How does a binder hold on to a surface that is so comfortable in water? This site on a Receptor L domain-containing protein from Bacteroidota is mostly loops, rich in asparagine, dotted with acids and short of hydrophobic side chains. Any polar group the binder covers gives up water and needs something in return. Every structure and outcome here comes from computational prediction, and none from measurement.

The target sequence is: MKKTVLALSTLALVSFYSCSSDDDSSSENISETYVSIPDVNFKASLLANSSINTNEDEEISYAEAEAFGGNLVISNQTIEDLTGIEAFENIVVLSAFNNNISTIDLSSNTKLRQVLLENNSIENLDVSMLPELEDLKVHTNDLLSLNVANGNNANFTRMEAQGNLSLACITIDEDFTPTDGWNKDLETYYSTTPCDELE

The starting binder, a nanobody, is: EVQLVESGGGQVETGGSLRLSCQASGSTSSIDLMAWFRQRPGKEREFVATIKSLRDSTTYGSSVKGRFTISRDNAKSTVYLQMNSLKPEDTAVYYCYAMQLYSDSWGQGTQVTVSS

Structure prediction before any mutation:
């Protein structure tokens, strides 16, 4: 069975090299079907996950990305660029620690409850658009700005932002007082007024 | 559990160079980053440079970028700060810093004086 499936997959790959322009009626959505994932390490991590790459080809479709509603685990992969993550609108956990990520935009990933980004090179992080987020690790980055004011701070089990040695201010929910699970460097302060409004 | 000992401070003329050293001892295997801070006369302590244990990634404060270089000798648990093109405003006590996830350690500081 495994060898037969492999042989069929190989034959399907040969037929995949057929010109898609001959199949305009059935393949017009193919040019808009695949997620652009420029980082080869990020793409390889997604392709290796059989719960994401369900047709086992060399591309990730928008359908595959949208269908995945679980934990995206891409830690320790030497990833620099998460472009393409915006297609994963239904993920609940992002585990991307121990990479080399410098910029990140999670505004399309609104179902995230847990975000693990420790040991990267991130300079700015805004999770205010993640209303269900309750667990955040961003320690040991290069943060200059951090906005955690998502309206859900009272339900956080953990917020770890220590080791961001240039970070002066963390924006938090207006009526929130941080608890024992909230960690930062001594010289960083929490502000219930948006940090970018403090002169 | 981590002890930090700085050395290499002293007096130098404007435009000169110094190299600071910080030797870590104790429970050093769990250090996530090491860094240098400084406290200039009458000022709050400020970030100078950091080196992360993962991939030796470095970051610098804006006032020193391009003039200072942080580096590490992992075999000796030692971090260095090479300070070039020194200015009188670089006069400060320089502190070594090491961070573990739930604790941190500070050195006692070493004086750098840059004369006009």

Both chains are numbered sequentially, without an antibody numbering scheme. Each variant is compared with the parent, the best design so far.

Problem: If the CDR2 variant K52→T were built, would it be expected to bind the target better than the parent?

Solution: Probably not; it falls far short. Binder K52 lies against target T140 and N141, hydrogen-bonds to the N120 backbone and forms a salt bridge with D142. Threonine has neither the reach nor the charge for this, which may be why the variant cannot be placed reliably.

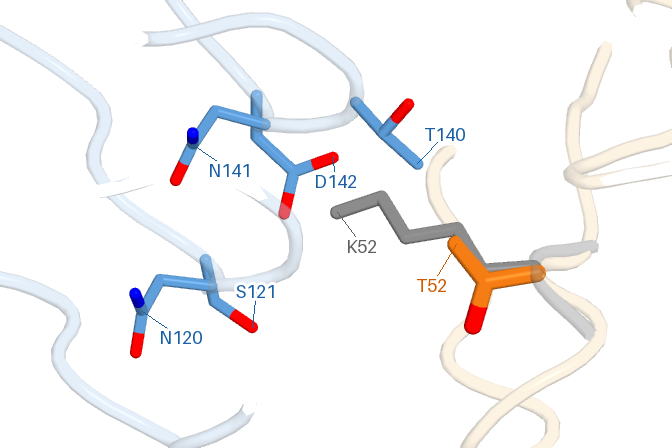
K52→T overlaid on the parent's pose near target N120, T140, N141 and D142, with the old side chain gray, the new one orange and target residues blue. In every panel, a dashed line is a polar contact in that particular model; a bond that most other predictions lack is treated as absent in the text.

Problem: Does L33→A, in CDR1, favour or disfavour predicted binding?

Solution: It strongly disfavours it. Binder L33 rests on target G163 and L165, a rare nonpolar patch. With alanine the binding position becomes uncertain, plausibly because a lone methyl group leaves that patch uncovered.

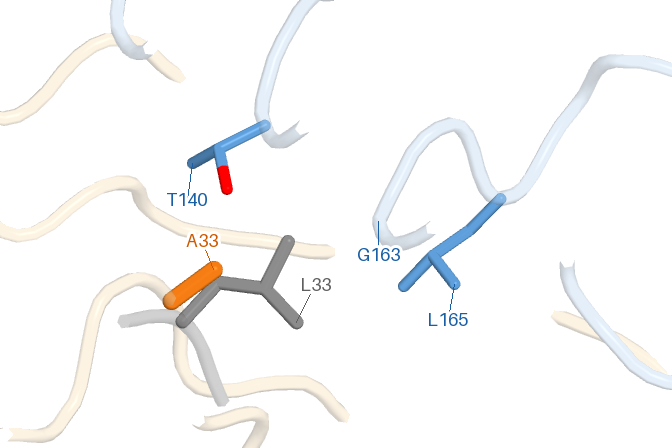
L33→A beside target T140, G163 and L165.

Problem: Would swapping the parent for the CDR3 variant L101→F improve modelled binding?

Solution: No, it is a large setback. Like leucine, the phenylalanine touches target H139 and hydrogen-bonds through its backbone to Q162. It also reaches target E160, while binder Y102 loses both its hydrogen bond and its packing there. The ring seems to displace a better partner for that acid.

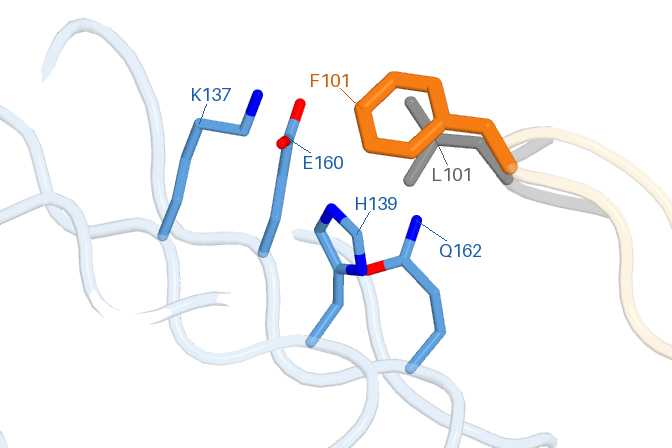
L101→F beside target H139, E160 and Q162.

Problem: Is D32→G, in CDR1, a gain, a loss or neutral for predicted binding?

Solution: Neutral, so the parent stays. Binder D32 only grazes target H139 and T140, and glycine keeps just a faint contact with T140. The aspartate appears to contribute little.

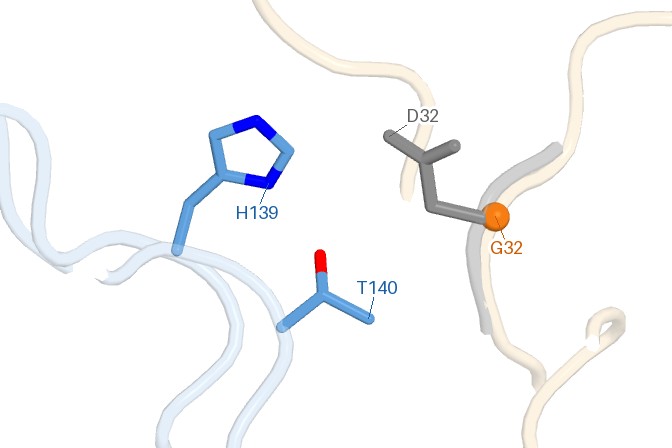
D32→G near target H139 and T140.

Problem: Is computed binding lower or higher after L54→M, in CDR2?

Solution: Lower. Leucine and methionine both lie against target N98, so the contacts alone do not explain the drop. The more flexible methionine may simply cost more to hold still.

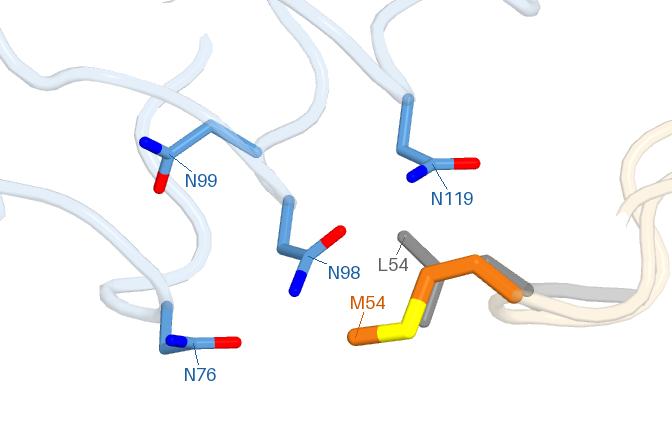
L54→M near target N76, N98, N99 and N119.

Problem: Before ordering the CDR1 variant L33→F, should one expect better or worse binding than the parent's?

Solution: Much worse. Leucine's fit against target G163 and L165 gives way to an uncertain placement of the binder. Since alanine also fares badly, this spot seems to need a particular size and shape as well as a hydrophobic side chain.

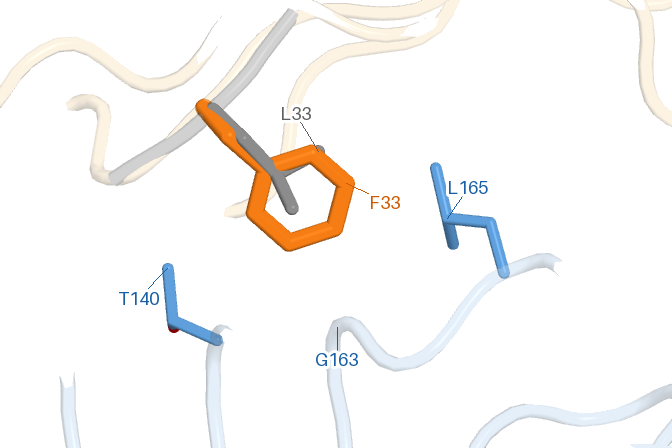
L33→F overlaid on the parent's pose near target T140, G163 and L165.

Problem: Is the CDR2 variant T59→L predicted to beat the parent?

Solution: Probably not; they come out even, and the parent is kept. Leucine preserves the packing of binder T59 against target D142 but cannot supply its hydrogen bond. Meanwhile binder L54 gains contact with target N119. Either these effects cancel or neither matters much.

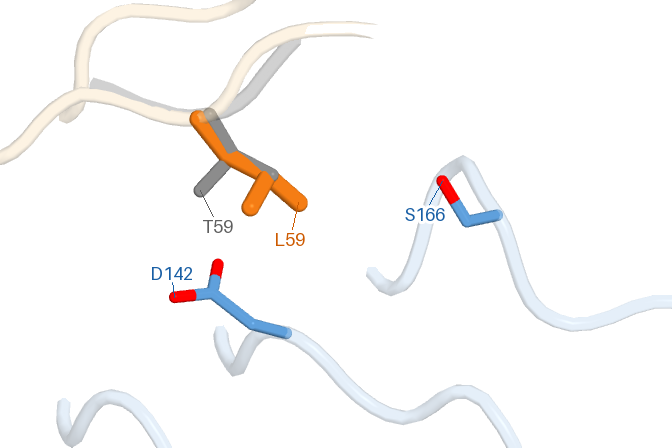
T59→L beside target D142 and S166.

Problem: Does L54→T, in CDR2, work for or against modelled binding?

Solution: Heavily against it. Leucine covers target N98, whereas the threonine variant finds no dependable binding position. A polar side chain might look suited to asparagine, but this one is probably too short to cover it.

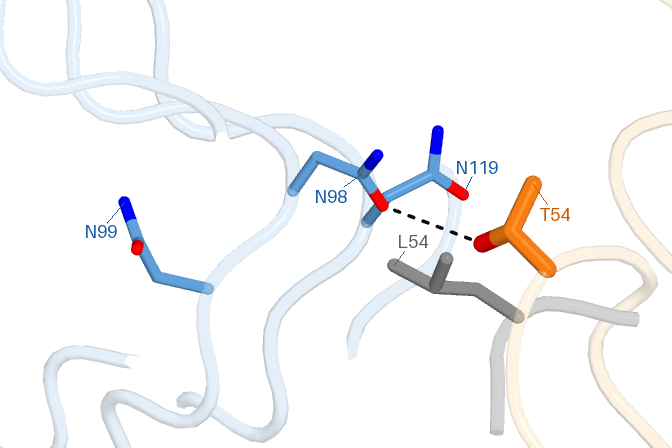
L54→T near target N98, N99 and N119.

Problem: Would replacing the parent with the CDR2 variant S57→G improve predicted binding?

Solution: No, it is a major setback. Binder S57 only brushes target S121, which hardly explains why the variant's placement becomes unreliable. Glycine may loosen the loop that presents binder K52, L54 and R55.

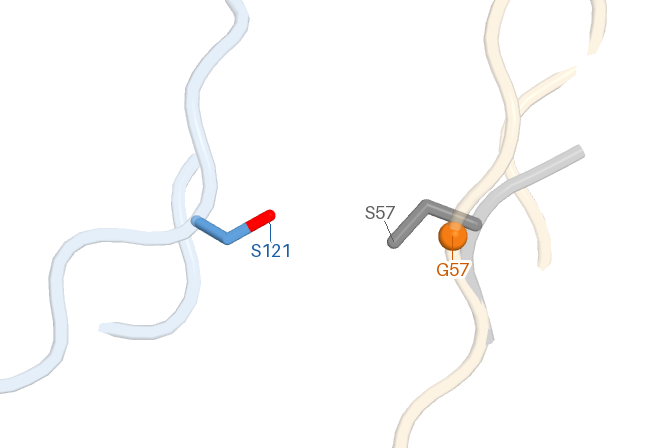
S57→G overlaid on the parent's pose beside target S121.

Problem: For computed binding, does L33→R in CDR1 count as gain, loss or neutral?

Solution: A large loss, with no trustworthy model of the complex. Arginine puts a long, charged side chain where leucine meets target G163 and L165. Although the target is acidic overall, this nonpolar spot probably cannot compensate for burying a charge.

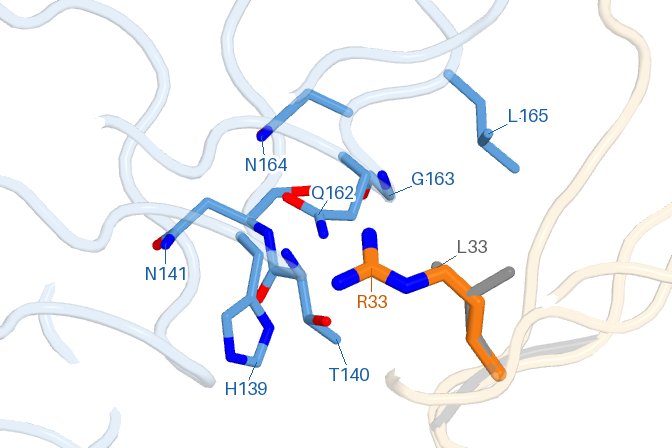
L33→R overlaid on the parent's pose near target H139, T140, Q162, G163 and L165.

Problem: Is predicted binding lower or higher after Y97→N, at the base of CDR3?

Solution: Far lower. Binder Y97 joins L33 and the framework residues F37 and F47 around target L165. Small, polar asparagine presumably opens a gap in this hydrophobic enclosure, and the binder no longer settles convincingly on the target.

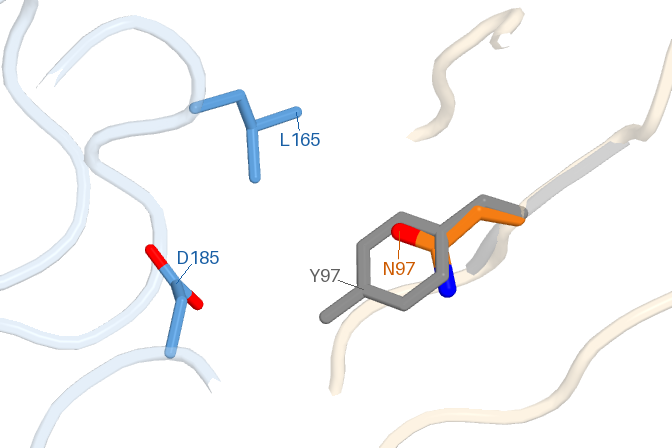
Y97→N overlaid on the parent's pose near target L165 and D185.

Problem: Someone is considering ordering the CDR2 variant K52→Q. Is it expected to bind better or worse than the parent?

Solution: Worse by a wide margin, and its position on the target is unresolved. Glutamine could in principle donate a hydrogen bond, as lysine does to the target's N120 backbone. However, it is shorter and cannot form the salt bridge with D142, so polarity alone appears insufficient.

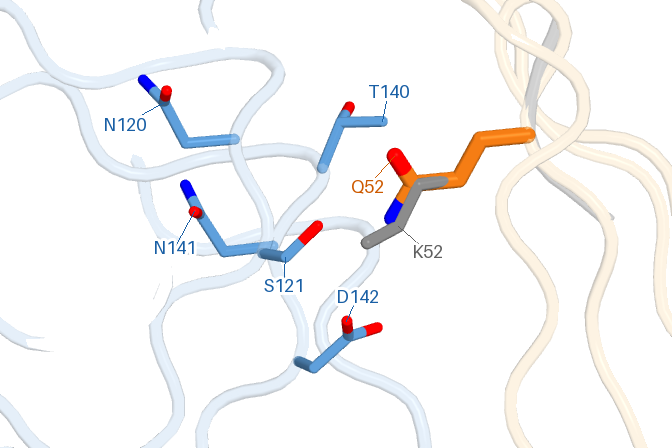
K52→Q overlaid on the parent's pose near target N120, T140, N141 and D142.

Problem: If built, would the CDR2 variant K52→L be expected to outdo the parent?

Solution: Probably not; it trails far behind and has no reliable placement. Leucine might mimic lysine's hydrocarbon stem against target T140 and N141, but offers nothing to D142 or the backbone. Together with threonine and glutamine, it suggests that this position needs a positive charge on a long arm.

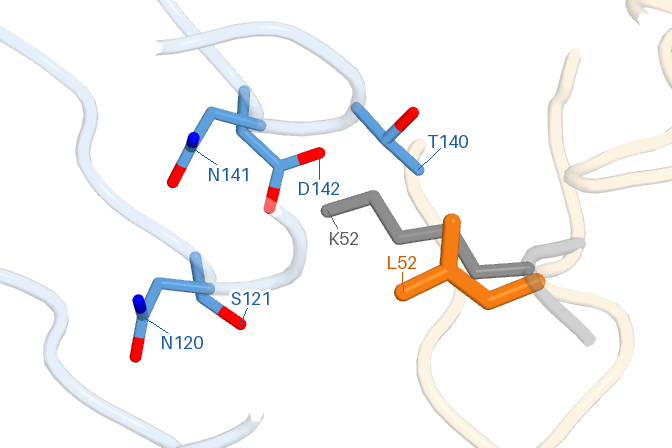
K52→L overlaid on the parent's pose near target N120, T140, N141 and D142.

Problem: Does L54→F, in CDR2, favour or disfavour predicted binding?

Solution: It favours binding, and this variant becomes the parent. Phenylalanine keeps leucine's contact with target N98 and extends to N119. Elsewhere, binder K52 gains a hydrogen bond to the target's N141 backbone and binder Y102 meets target N183, while binder R55 loses its bond to the N98 backbone. A broad, rigid ring plausibly covers the flat asparagine amides better than leucine, flexible methionine or short threonine.

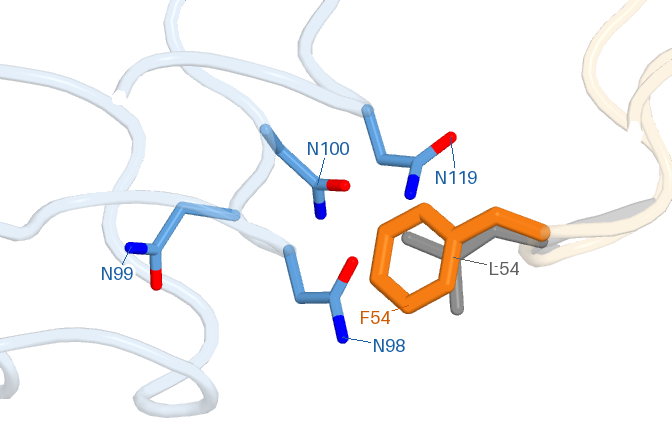
L54→F beside target N98, N99, N100 and N119.

Problem: With F54 in place, would adding L101→F in CDR3 improve modelled binding?

Solution: No, it is again a large setback. The ring retains leucine's contact with target H139 and the backbone bond to Q162, but reaches E160, and binder Y102 loses its packing there. The repeat supports the idea that the two aromatic neighbours compete for space.

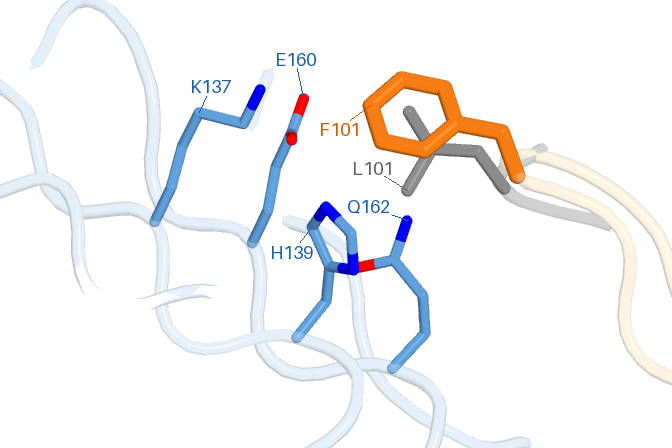
L101→F beside target H139, E160 and Q162.

Problem: Is D104→V, in CDR3, a gain, a loss or neutral for predicted binding?

Solution: A gain, and the substitution is kept. Neither aspartate nor valine makes lasting contact with the target, so the contacts do not explain it. An indirect effect on the shape of CDR3, or less repulsion from the acidic target, is possible but untested.

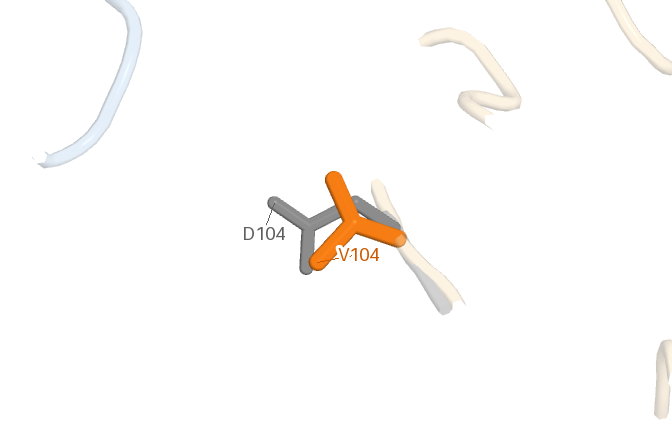
D104→V, with no target residue close enough to be drawn.

The best design overall carries L54→F and D104→V. It is predicted to bind better than the starting nanobody, and its interface is modelled with confidence.

Its sequence is: EVQLVESGGGQVETGGSLRLSCQASGSTSSIDLMAWFRQRPGKEREFVATIKSFRDSTTYGSSVKGRFTISRDNAKSTVYLQMNSLKPEDTAVYYCYAMQLYSVSWGQGTQVTVSS

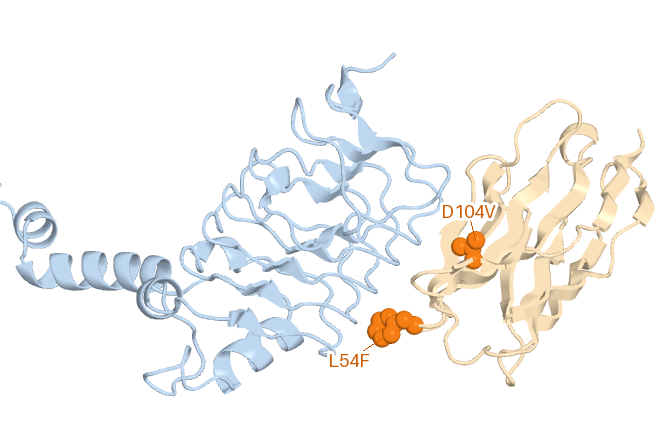
The whole final complex, with the target pale blue, the binder pale orange and the side chains that differ from the start as orange spheres.

What, then, does this target want from a binder? The predictions favour a snug, largely hydrophobic enclosure for target G163 and L165, with leucine at binder position 33 and tyrosine at 97. Binder F37, F47, T50 and M99 also line this patch in the final model, though none is varied here.

On the polar loops, the predictions favour lysine at binder position 52, pairing with target D142 and bonding to nearby backbone, and an aromatic ring at 54, across target N98 and N119. Leucine at 101 covers target H139 while apparently leaving binder Y102 room to hydrogen-bond with E160. Serine at 57 and valine at 104 are preferred for reasons the contacts leave open, while 32 and 59 tolerate the substitutions tried.

The predictions argue against an uncharged residue at binder position 52, a smaller, bulkier or charged one at 33, methionine or threonine at 54, glycine at 57, a small polar residue at 97 and phenylalanine at 101.